Engineer: What surface does this 90-residue minibinder cover? Its target is an AMP-dependent synthetase/ligase domain-containing protein from Aeromicrobium.

Target sequence: MSSLAFEALDRHVIGGRADDLAVAGAARPVTYARLLELSAALGGGLRLLGVEPGTSVDLRVEPGLDQVVAVLAVVRLHLEVAEGGDPRLGGADPLRVHLGTDEYEWDTVLKAGAGNPAGAAERDPEGYSDRMRARFGHLLDPLLGGGTVTL

Starting binder: MSLLDYLRRVIRFDPRRMWDYDDPEEADEEIERVFRRLVEAFREENGSFDLDDFFDFFGEKEVRDFFRYHLFPLNAVIRRRRRRLRRLLR

Computed backbone of the complex, before any changes:
Amino acid sequence: MSSLAFEALDRHVIGGRADDLAVAGAARPVTYARLLELSAALGGGLRLLGVEPGTSVDLRVEPGLDQVVAVLAVVRLHLEVAEGGDPRLGGADPLRVHLGTDEYEWDTVLKAGAGNPAGAAERDPEGYSDRMRARFGHLLDPLLGGGTVTL
Amino acid sequence: MSLLDYLRRVIRFDPRRMWDYDDPEEADEEIERVFRRLVEAFREENGSFDLDDFFDFFGEKEVRDFFRYHLFPLNAVIRRRRRRLRRLLR
């Protein structure tokens, strides 16, 4: 039994779908390879900031590509999602990571994480996949099938 | 049987291991070992090794995407080490 992160992304890249469309309906379509790169970079950046598995994240990212990337990074790191969590992912012009009283621009976190990308875990904690699919199935279920998230 | 299934069940290799390396030389050595084992297993099953038959059997995209999957974390480690070295050499 592989992790949700692996089954939604890594499996499809390894399986010859790297250039298949993972996210559409935005100004620029994103392949599975690109989605993996972005999600691993965001996960890596959060990890560099000290965000550990089990941490509750306040996820305030608007629907769109950034939200898909955020959800996949959360799942990749085995983070929880809860109102009032720390860090908080959100804001505008630009999008930011808020950690305590500090804040970091989204692109800065991605750039740092691109040099330290997060891998997919071997397995999920018990019940984790069900919780995340219950909340984010509209994003995760198409990806689990190797399909395309239409925004 | 997909390349991923073959790697996991016959070769007993988990591609996620490549994301755990911090040393590019170790990562390169592991990929080389995996490739040699794939060639040997293919040769045992088919009597000989021919690269075109290998790509036909597993799928060219699958083989290329397997290596692309490993290049992403490897390139990050290489870039990180190059930046560190340049700072030390200034």

Analyst: It covers a helical patch including target F6, D10, V13, I14 and L36, along with target loops around D19 and P117. Every structure and binding effect described here is computed, not measured.

Engineer: Call the best design so far the template. The first step makes the binder mutations W19F and D52E. What happens?

Analyst: W19 lies against target L36, A40 and P117 through G119, while D52 has no steady partner. The variant ranks far lower, so the template stays. It cannot be placed reliably on the target, leaving the responsible mutation unclear.

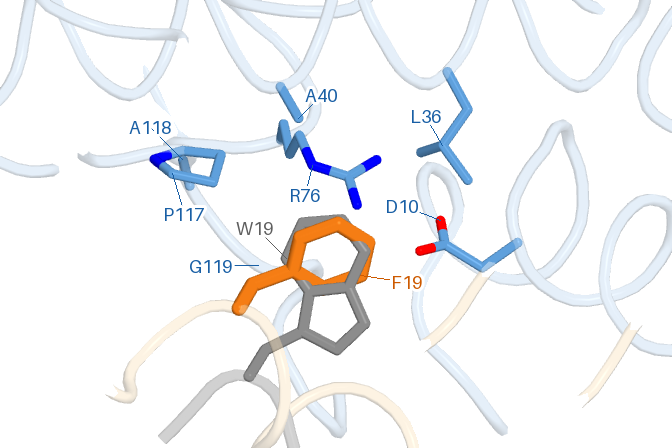
W19F near target L36, A40 and P117, with the old side chain gray, the new one orange and target residues blue. These views use one predicted model apiece and draw its polar contacts as dashes; the discussion ignores those that don't recur across predictions.

Engineer: What about P15I, R68K and A76T?

Analyst: P15 touches target I14, R68 forms a salt bridge with target D19, and A76 meets target G115 and P117. This is expected to be a much weaker binder. Its placement is uncertain, though branched side chains at 15 or 76 might crowd the interface.

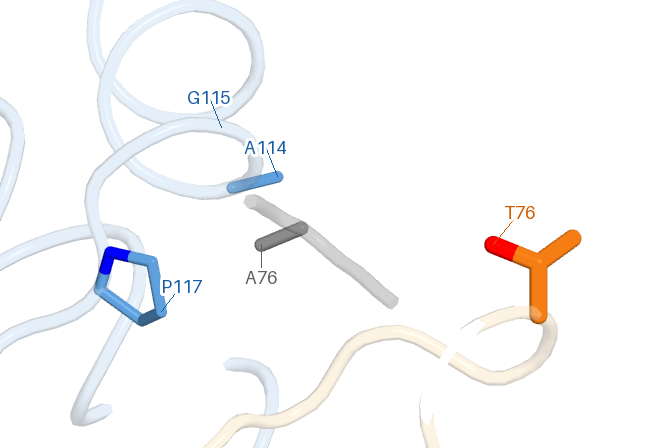
A76T laid onto the earlier design's pose, beside target A114, G115 and P117.

Engineer: And D28R, D53A and D65G?

Analyst: Only D65 has steady contacts, resting on target G16 and A18 and hydrogen bonding to the latter's backbone. The modelled interface improves, and all three mutations enter the template. G65 just grazes target V13 and I14. Shedding negative charge may suit a site bearing target D19 and D20, but no mutation earns individual credit.

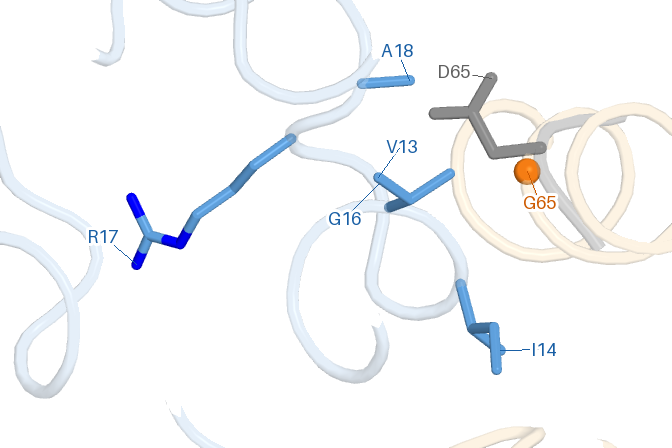
D65G beside target V13, I14, G16 and A18.

Engineer: How do R16K, Y69I and R80I fare?

Analyst: R16 lies on target F6 and hydrogen bonds to the backbone of target A121 and E122. Y69 hydrogen bonds to target D10 amid target V13, I14 and L36, and R80 bonds to target G115 and N116. The design ranks far below the template. No dependable arrangement emerges, possibly because several hydrogen-bonding groups change at once.

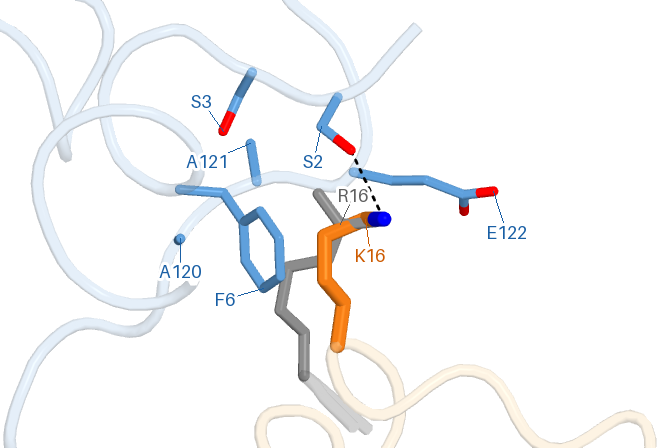
R16K near target F6, A121 and E122.

Engineer: What do E62D and Y69R do?

Analyst: E62 touches target G15, and Y69 occupies the patch around target D10 and I14. The modelled interface deteriorates sharply, with no trustworthy placement. Arginine could in principle pair with target D10, but its charge probably suits the hydrophobic surroundings poorly.

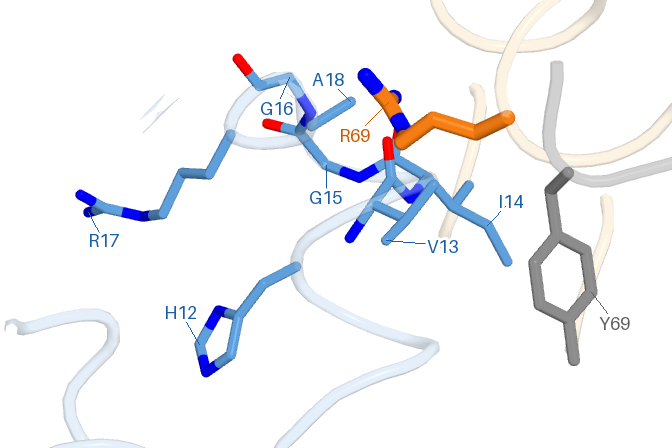
Y69R overlaid on the earlier design's pose, with target V13, I14 and G15.

Engineer: Suppose the step is D14S with W19K?

Analyst: D14 sits near the like-charged target E122, and W19 spans target L36, A40 and the P117 loop. A far weaker binder is expected. Its contacts are unresolved, but putting a charge on that largely nonpolar surface may outweigh any relief from repulsion.

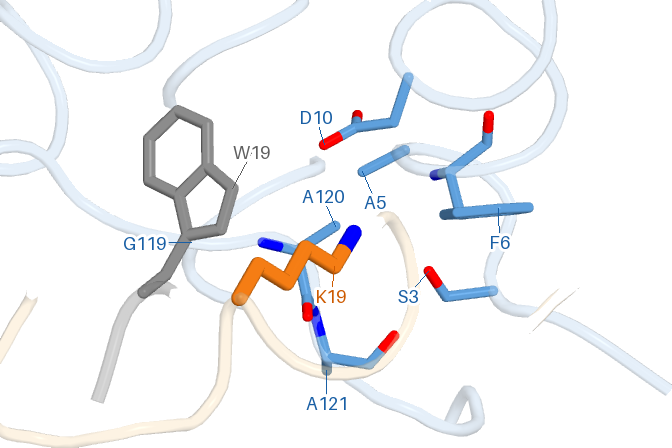
W19K laid onto the earlier design's pose, with target F6, D10 and G119.

Engineer: What comes of P15R, E62H and P73Y?

Analyst: P15 meets target I14 and E62 meets target G15, while P73 makes no lasting contact. The combination ranks much lower. Replacing two prolines could reshape the binder's helices, though there is no reliable complex to support that explanation.

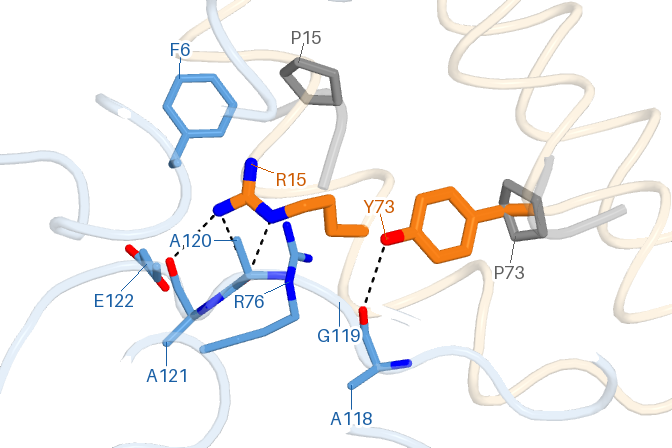
P73Y and P15R with target F6, R76 and A118 through E122.

Engineer: How about W19F paired with R68K?

Analyst: W19 covers target L36, A40 and the P117 loop, while R68 touches target A18 and pairs with target D19. This ranks higher and becomes the template. F19 keeps only the loop contacts, K68 keeps the salt bridge, and binder D14 is no longer close to target E122. Both mutations appeared in earlier losing steps, so those losses may reflect their companions or the older template.

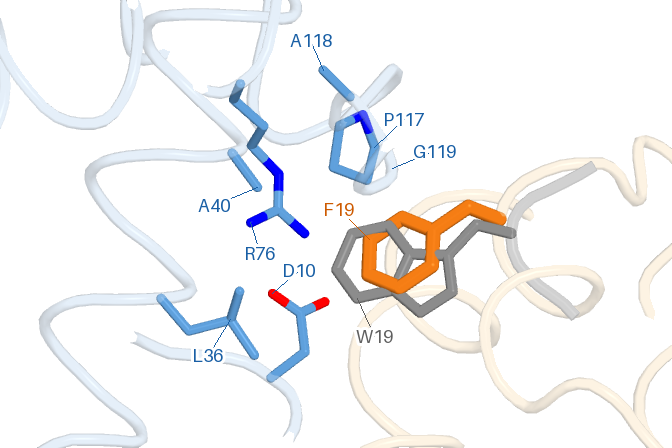
W19F beside target L36, A40 and P117 through G119.

Engineer: Where do Y69V and R83E lead?

Analyst: Y69 bonds to target D10 within its hydrophobic patch, and R83 has no regular partner. The modelled interface deteriorates greatly, leaving the binder's position uncertain. Valine lacks tyrosine's reach and hydroxyl, a plausible cause, although the charge reversal may contribute.

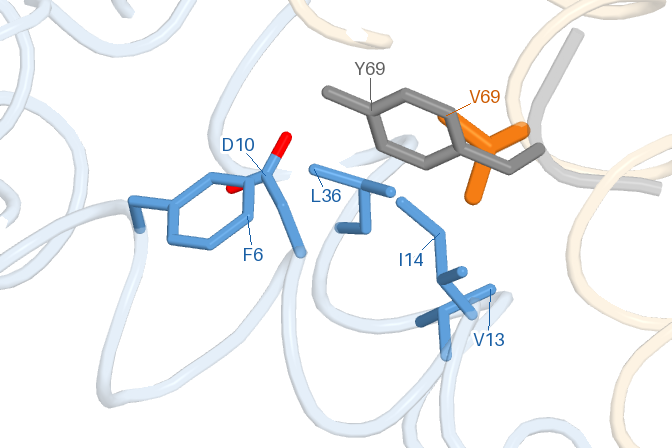
Y69V among target D10, V13, I14 and L36.

Engineer: And L4Y with F13I?

Analyst: L4 rests on target F6 and I14, while F13 has no stable target contact. The result is expected to be a much weaker binder. Y4 keeps the same partners, but P15 leaves target I14 and R16 loses its bond to target A121. Either the bulkier ring or the altered binder loop may displace those residues.

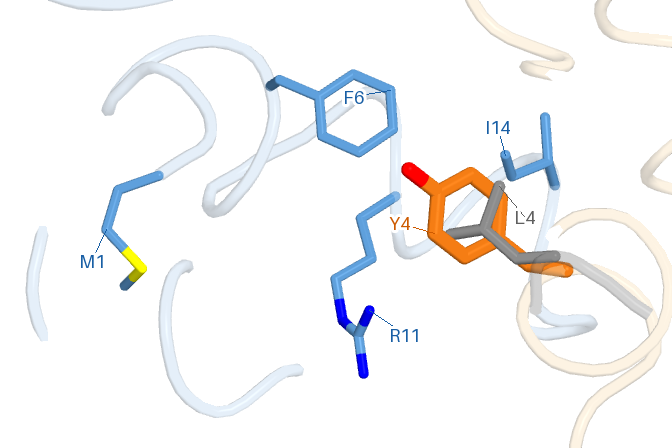
L4Y beside target F6, R11 and I14.

Engineer: What follows from L7M, E62Y and R80E?

Analyst: L7 brushes target I14, E62 lies on target G15 and G16, and R80 hydrogen bonds to target G115 and N116. The variant ranks far lower and finds no convincing placement. Glutamate cannot donate a hydrogen bond to a backbone carbonyl as arginine can, which may be part of the cost.

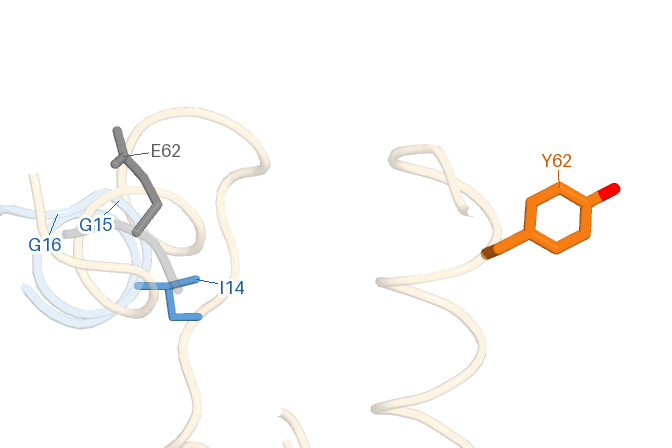
E62Y superimposed on the earlier design's pose, near target I14, G15 and G16.

Engineer: How does the template respond to F19I, F66M and K68F?

Analyst: F19 sits on the target's P117 loop, F66 skims target I14, and K68 pairs with target D19. The modelled interface deteriorates badly. I19 loses steady contact, M66 still skims target I14, and F68 trades the salt bridge for contact with target V13, A33 and E37. R16 also loses its backbone bonds, suggesting that the new packing cannot offset a looser hold on the target's loops.

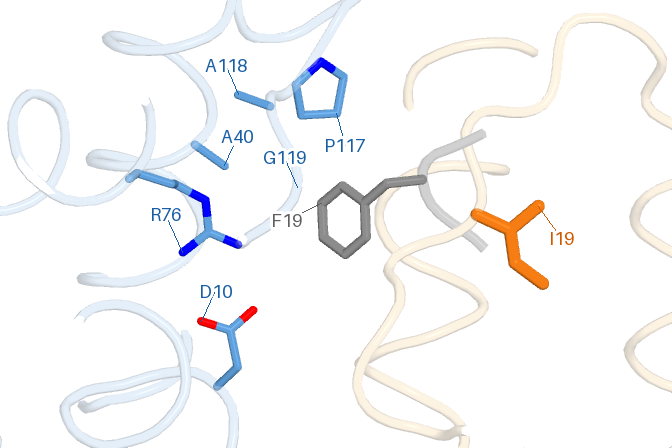
F19I near target P117, A118 and G119.

Engineer: What about K61Y, E62A and R80N?

Analyst: K61 and E62 cover target G15 and G16, and R80 bonds to target G115 and N116. A much weaker binder is predicted, with no clear docking position. The shorter side chains at 62 and 80 might fall short of their partners, but the effects cannot be separated.

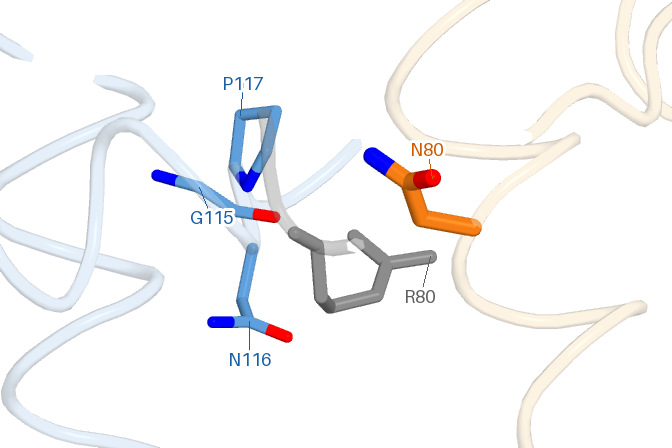
R80N laid onto the earlier design's pose, beside target G115, N116 and P117.

Engineer: And R8A with Y69M?

Analyst: R8 scarcely reaches target M1, whereas Y69 engages target D10, V13, I14 and L36. This pair ranks far lower. A8 has no steady contact, and M69 touches only target D10 and I14, without the hydrogen bond. R16 loses its backbone bonds, and binder F72 leaves target A40. Hydrophobicity alone seems insufficient at 69.

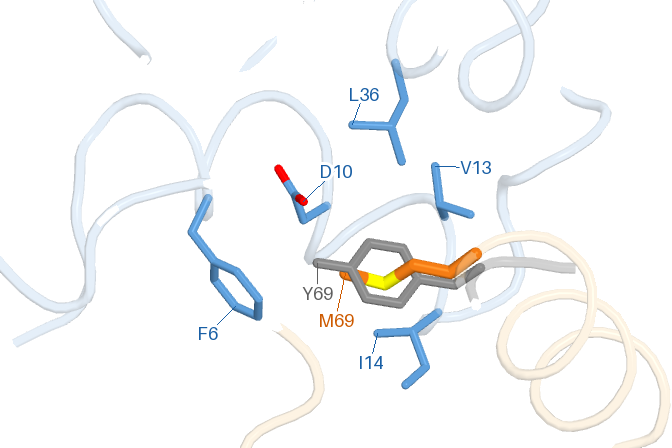
Y69M among target D10, V13, I14 and L36.

Engineer: What happens with R8F and R79L?

Analyst: R8 grazes target M1, and R79 hydrogen bonds to the backbone of target A114. This is expected to be a stronger binder, and both mutations join the template. F8 settles against target F6 and L79 against target A114. Binder F72 gains target L36 and R83 bonds to the backbone of target K111, although D14 again approaches target E122. Added nonpolar packing probably helps.

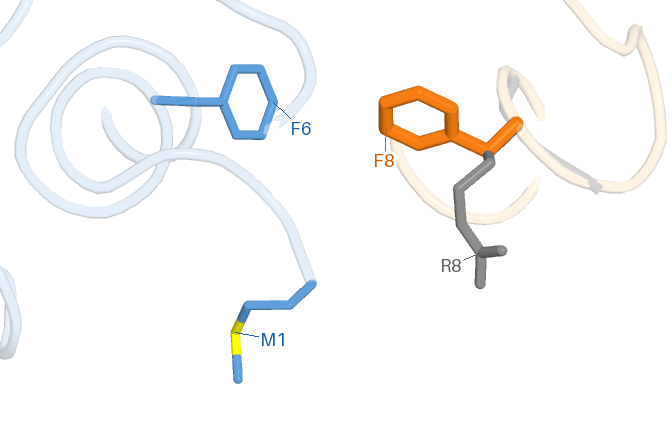
R8F beside target M1 and F6.

Engineer: Which design is best overall?

Analyst: That template, carrying R8F, W19F, D28R, D53A, D65G, R68K and R79L. It ranks far higher than the start, and its interface is predicted with confidence.

Final binder: MSLLDYLFRVIRFDPRRMFDYDDPEEAREEIERVFRRLVEAFREENGSFDLDAFFDFFGEKEVRGFFKYHLFPLNAVILRRRRRLRRLLR

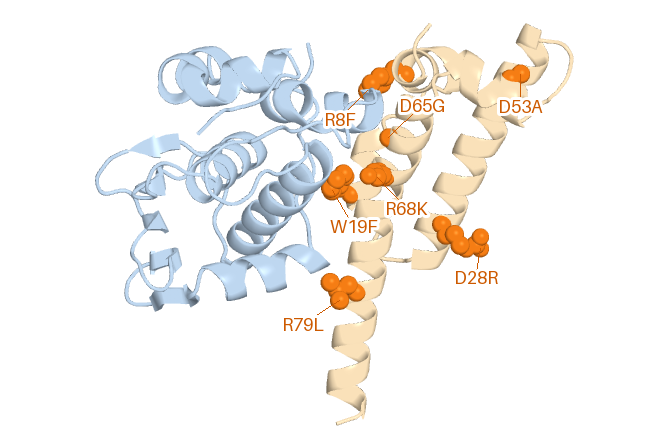
The final complex, with the target pale blue, the binder pale orange and side chains that differ from the start as orange spheres.

Engineer: So what does this target want from a binder?

Analyst: The predictions favor tyrosine at 69, bonding to target D10 while covering its hydrophobic neighbors, and an aromatic ring at 19 against the target's P117 loop. They favor arginines at 16 and 80 for bonds to the target backbone, and a positive side chain at 68 for target D19. Around these, binder L4, F8, P15, F72, A76 and L79 supply nonpolar packing, and glycine is accommodated at 65.

They argue against replacing Y69, removing the ring at 19 or enlarging L4, and every step that changes P15, E62 or R80 also ranks far lower. Because the mutations always come in groups, each preference remains an inference.